# Mutating a nanobody against a DUF3775 protein

The target is a DUF3775 domain-containing protein from Pseudomonadota, possibly just one domain of it.

Target sequence: MLKALRTEDALAIAEVSRRRSRDEQAMAQYLGIGRGRAPVKEAPLEGTLLRRSDALDLEAFESEERQRLEAAIAQLSPEARRELIALIWLVQRPLLSFEAALRRTRRIPQTAQTSYLMGIRLERYIAEGLCKLGRSGA

The binder is a 118-residue nanobody, numbered sequentially rather than by an antibody scheme.

Starting sequence: EVQLQASGGGLVQPGGSLRLSCAASGIIVNLVDMSWYRQAPGKQREVVATIPIGFSPQYQDSVEGRFTISRDMAKNTVYLQMNSLKPEDTAVYFCNAADFDYDERNYWGQGTQVTVSS

The target's site spans helical residues, including E24, W89, Q92, R104, R107 and Y125, and loop residues, including R35, R93, P94, L95 and L96. All structures and binding effects here come from a computer model, not from experiments. Each candidate is made from, and compared with, the best design so far, called the template. Mutated positions are always the binder's.

## 1. Positions 56 and 101

What follows from S to R at position 56 and D to N at position 101? S56 in CDR2 has no steady target contact, and D101 in CDR3 grazes target R51 and G119.

Result: The pair is predicted to be harmful. No reliable pose emerges. An added arginine may be repelled by this arginine-rich site, but neither mutation is tested alone.

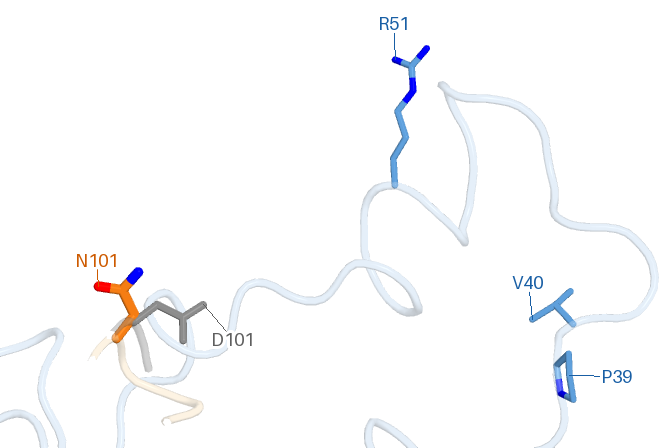
D to N at position 101 near target P39, V40 and R51, with the old side chain gray, the new one orange and target residues blue. Throughout, dashed lines are the polar contacts of just the one model drawn; some don't hold up in repeat predictions, and the text doesn't count them.

## 2. Position 105

How does R to L at position 105 fare? This CDR3 arginine lies against target G36 and R37 and hydrogen-bonds to the R37 backbone.

Result: The candidate ranks worse, and its placement is uncertain. Leucine's side chain cannot form hydrogen bonds, which may matter beside this exposed backbone.

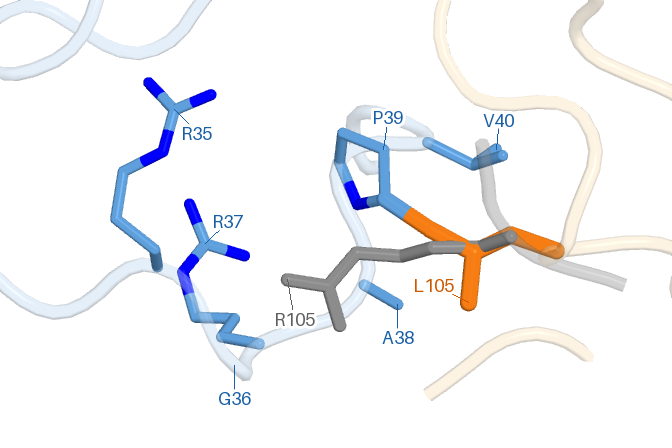
R to L at position 105, with target R35 through V40.

## 3. Position 101

What about D to G at position 101, where the aspartate only brushes target R51 and G119?

Result: The calculation favors this candidate, which becomes the template. G101 makes no steady contact, so the gain may come from glycine letting CDR3 bend more freely.

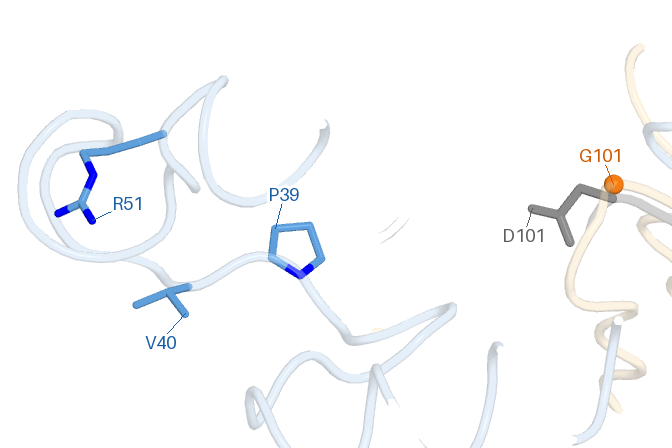
D to G at position 101, with target P39, V40 and R51.

## 4. Positions 100 and 102

What happens in CDR3 with F to L at position 100 and Y to F at position 102? F100 rests on target Q92. Y102 hydrogen-bonds to target E24 and contacts R35, G119, I120 and R121.

Result: The pair is predicted to destabilize the complex severely. The model cannot place it with confidence. An aromatic ring and a hydroxyl disappear together, so either loss could be responsible.

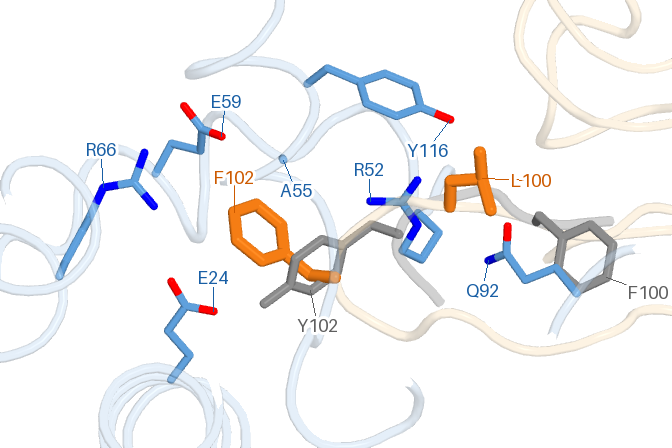
F to L at position 100 and Y to F at position 102, with target residues including E24 and Q92.

## 5. Positions 53 and 58

What do I to V at position 53 and Q to D at position 58 do in CDR2? I53 grazes target R93, while Q58 lies against target L95 and L96 and hydrogen-bonds to the L96 backbone.

Result: This candidate is expected to be a stronger binder, and both mutations enter the template. D58 keeps the L95 contact and forms a salt bridge with target R104, while V53 only skims target L49 and R93. Binder F55 trades target L96 for R107, binder T50 eases off L95, and binder G54 loses its backbone hydrogen bond to R104. The new charge pair is a plausible cause, though valine may contribute.

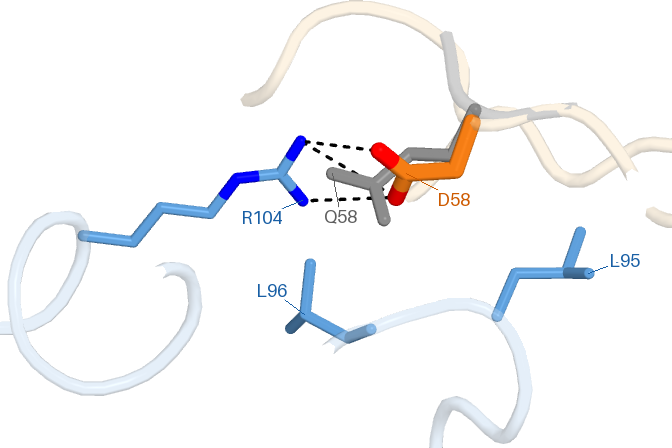
Q to D at position 58, with target L95, L96 and R104 and the old binder laid onto the new pose.

## 6. Positions 55 and 105

What comes of F to L at position 55 and R to K at position 105? F55 in CDR2 sits against target L49, W89, R104 and R107, and R105 hydrogen-bonds to the target's G36 backbone.

Result: The calculation disfavors the pair. L55 keeps only W89 and R107, and K105 has no steady partner. The binder shifts, its S56 gaining a backbone hydrogen bond to target R104 while its L31 and D99 lose their bonds to target R51. The missing ring, the shorter basic side chain or both may be at fault.

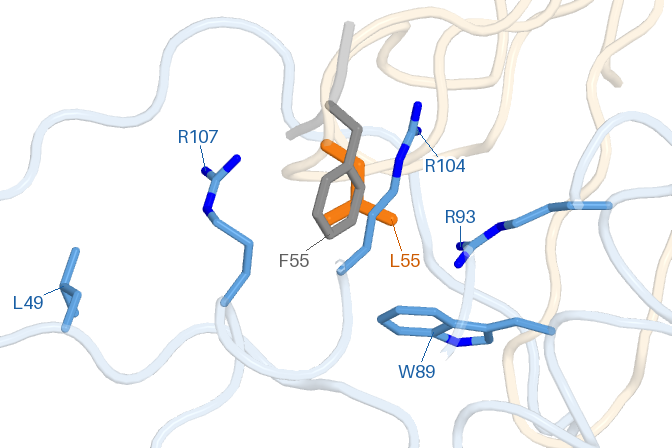
F to L at position 55, with target L49, W89, R93, R104 and R107.

## 7. Positions 50 and 52

How does CDR2 respond to T to W at position 50 and P to E at position 52? T50 hardly reaches target L95, and P52 rests against target R93.

Result: The candidate ranks far worse, with no dependable pose. Tryptophan may crowd the target's loop, or losing the rigid proline may loosen CDR2.

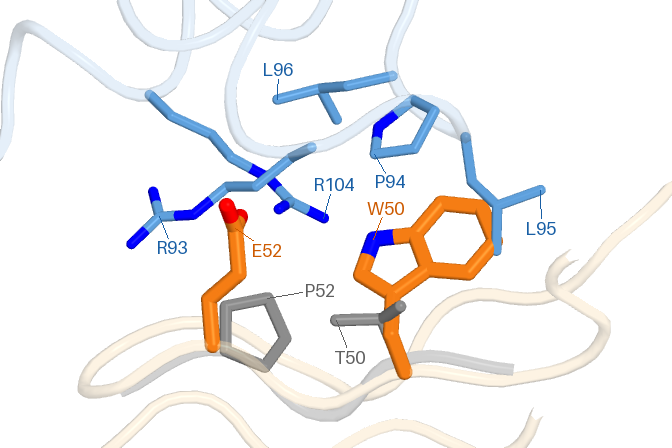
T to W at position 50 and P to E at position 52, laid onto the template's pose beside target R93 through L96 and R104.

## 8. Position 101

What does G to D at position 101 do in the current template? The glycine makes only glancing contact with target R51.

Result: Restoring aspartate is predicted to be very harmful, and the pose becomes uncertain. This agrees with candidate 3: despite the nearby arginine, flexibility or small size seems to count for more here than negative charge.

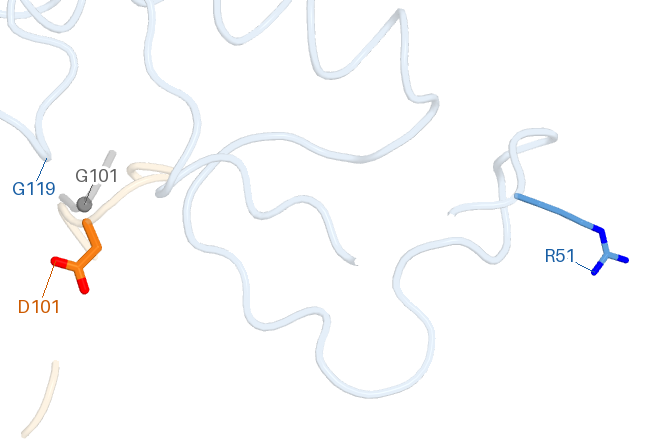
G to D at position 101, with target R51 and G119.

## 9. Position 58

What is the effect of D to E at position 58? The aspartate touches target L95 and forms a salt bridge with target R104.

Result: A much weaker binder is expected. E58 keeps both contacts and adds target R93 and L96, but binder L31 and D99 lose their bonds to target R51. The extra carbon may disturb how the binder sits, so matching the charge is apparently not enough.

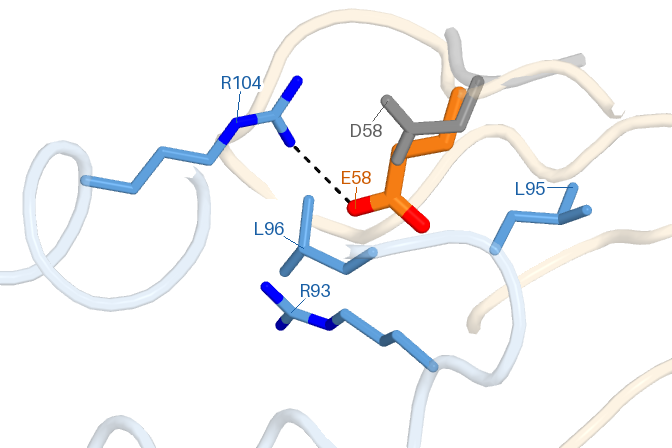
D to E at position 58, with target R93, L95, L96 and R104.

## 10. Position 33

How about D to R at position 33? This CDR1 aspartate forms a salt bridge with target R93.

Result: The calculation strongly disfavors the mutation and yields no trustworthy pose. Reversing the charge probably turns an attraction into a repulsion, while also adding bulk.

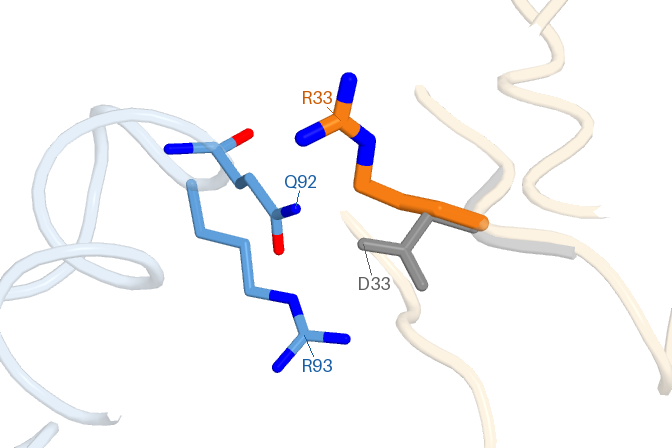
D to R at position 33, laid onto the template's pose beside target Q92 and R93.

## 11. Position 55

What happens with F to W at position 55, whose ring contacts target L49, W89, R104 and R107?

Result: This mutation is predicted to destabilize the complex greatly. W55 retains only W89 and R104, and neighboring binder G54 loses its backbone hydrogen bond to target R107. The larger ring probably fits poorly among these residues.

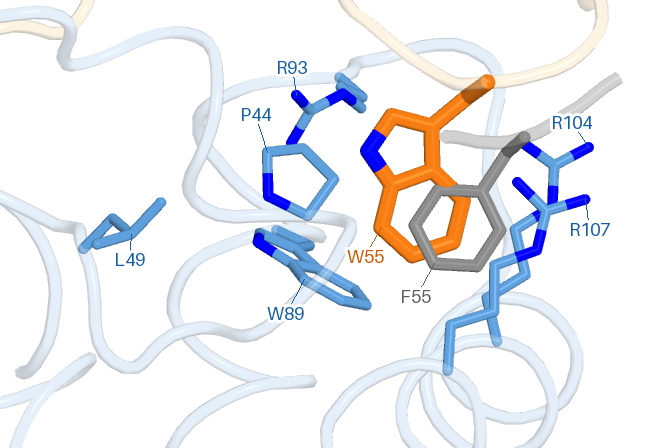
F to W at position 55, with target residues including L49, W89, R104 and R107.

## 12. Positions 99 and 105

How do D to E at position 99 and R to K at position 105 fare together? In CDR3, D99 forms a salt bridge with target R51, and R105 hydrogen-bonds to the target's G36 backbone.

Result: The pair ranks much worse, and the model settles on no clear arrangement. Both charges are preserved, which points to side-chain length or shape without showing which mutation matters.

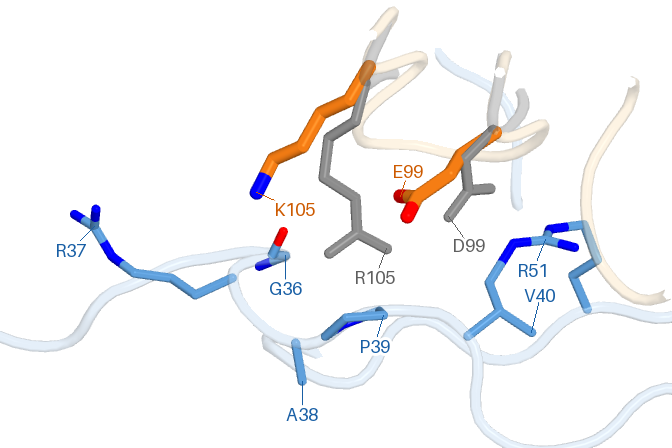
D to E at position 99 and R to K at position 105, laid onto the template's pose beside target G36 through V40 and R51.

## 13. Position 100

What follows from F to Y at position 100, where the ring leans on target Q92?

Result: Tyrosine is predicted to be harmful. Y100 still lies on Q92 and even adds a hydrogen bond to its backbone, so the contacts do not explain the drop. Burying a polar hydroxyl may cost more than the bond returns.

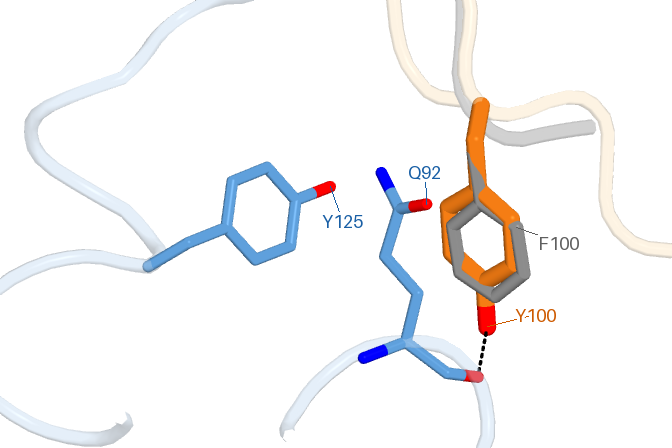
F to Y at position 100, with target Q92 and Y125.

## 14. Position 103

What does D to S at position 103 do? This CDR3 aspartate lies against target R35.

Result: The mutation is predicted to be harmless but no help, so the template stays. S103 has no steady contact, and the pose shifts: binder L31 and D99 release target R51, and binder F55 leaves target L49. These contacts appear dispensable here, so losing R51 may not by itself explain candidates 6 and 9.

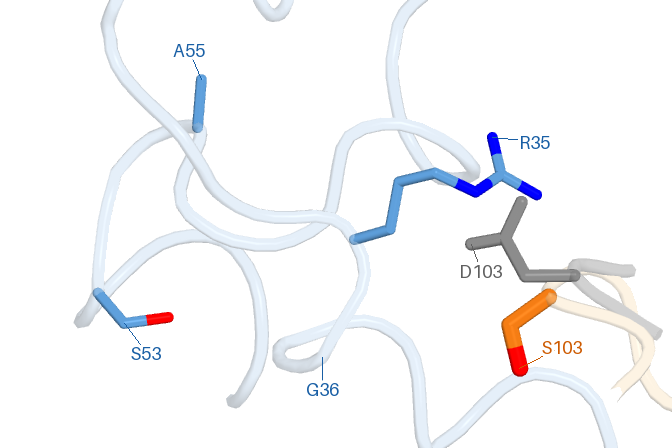
D to S at position 103, with target R35, G36, S53 and A55.

## 15. Position 100

What comes of F to E at position 100, which replaces the ring against target Q92 with an acid?

Result: This candidate is expected to be a far weaker binder, and it lacks a convincing pose. Together with the tyrosine result, this suggests that the position prefers a nonpolar side chain, however basic the wider site is.

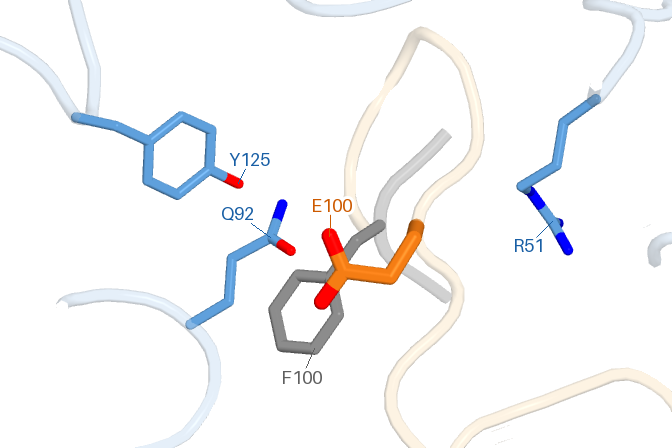
F to E at position 100, laid onto the template's pose beside target R51, Q92 and Y125.

## 16. Positions 26 and 102

What happens with G to A at position 26 and Y to F at position 102? G26 in CDR1 has no steady target contact. Y102 hydrogen-bonds to target E24 and rests on R35 and R121.

Result: The candidate ranks about the same and is not carried forward. A26 stays free of the target, while F102 loses the hydrogen bond, keeps R35 and R121 and adds target R20. The pose shifts, parting binder L31 from target R51 and binder F55 from target L49. The hydroxyl seems optional, which casts suspicion on L100 in candidate 4, although that template differs.

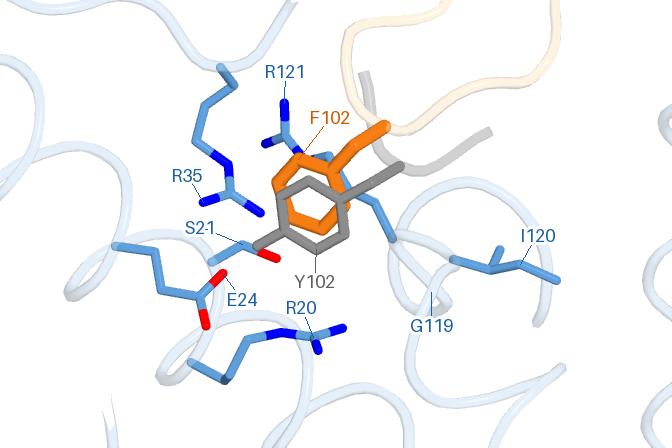
Y to F at position 102, with target residues including R20, E24, R35 and R121.

## 17. Position 28

How does I to S at position 28 fare? This CDR1 isoleucine makes no lasting contact with the target.

Result: Serine is predicted to be helpful and joins the template. S28 has no steady contact either, so the contacts leave the gain unexplained. An indirect effect on CDR1's shape is possible.

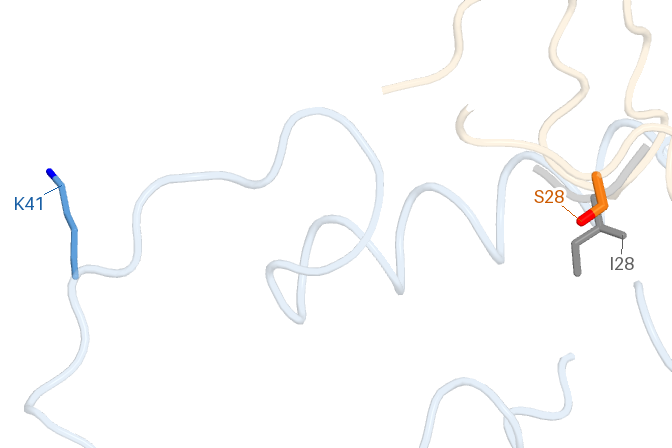
I to S at position 28, with target K41.

## 18. Position 58

What about D to T at position 58, where aspartate contacts target L95 and pairs with target R104?

Result: Threonine is strongly disfavored by the calculation. T58 keeps L95 but loses the salt bridge, and the binder shifts. Taken with the glutamine and glutamate variants, this suggests a need for both negative charge and short reach.

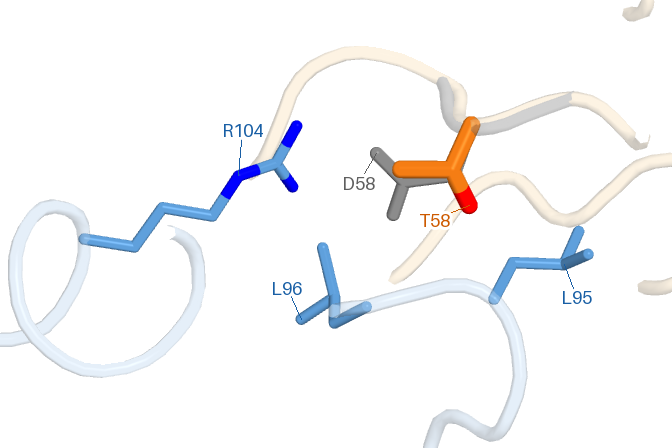
D to T at position 58, with target L95, L96 and R104 and the old binder laid onto the new pose.

## The best design

Candidate 17 is the best overall, carrying I to S at position 28, I to V at position 53, Q to D at position 58 and D to G at position 101. It ranks far better than the start, and its predicted interface is moderately confident.

Final sequence: EVQLQASGGGLVQPGGSLRLSCAASGISVNLVDMSWYRQAPGKQREVVATIPVGFSPDYQDSVEGRFTISRDMAKNTVYLQMNSLKPEDTAVYFCNAADFGYDERNYWGQGTQVTVSS

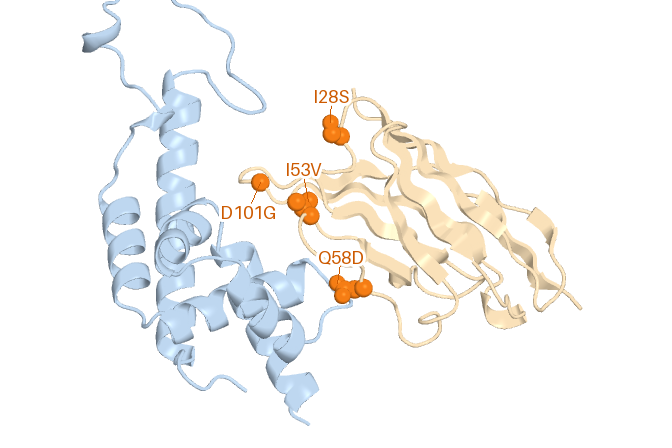
The final complex, with the target pale blue, the binder pale orange and side chains that differ from the start as orange spheres.

## What does this target want from a binder?

The predictions favor well-placed aspartates, with binder D33 facing target R93 and binder D58 facing target R104. They favor phenylalanine at position 55, against target W89, R104 and R107, and at position 100, against target Q92. Glycine is preferred at 101 and serine at 28, although neither makes a steady contact.

Binder V47 covers target P94 and L95, binder P52 meets R93, and binder E104 hydrogen-bonds to Y125, but none is tested alone. The backbones of binder G54 and S56 bond to target R107 and R104, respectively. Binder Y102 reaches target S21, E24 and R121, yet its hydroxyl appears negotiable, as does the acid at 103.

The predictions argue against arginine at 33, tryptophan at 55, glutamate or threonine at 58, tyrosine or glutamate at 100, aspartate at 101 and leucine in place of R105. On this arginine-rich surface, they favor negative charge only where its position and reach fit.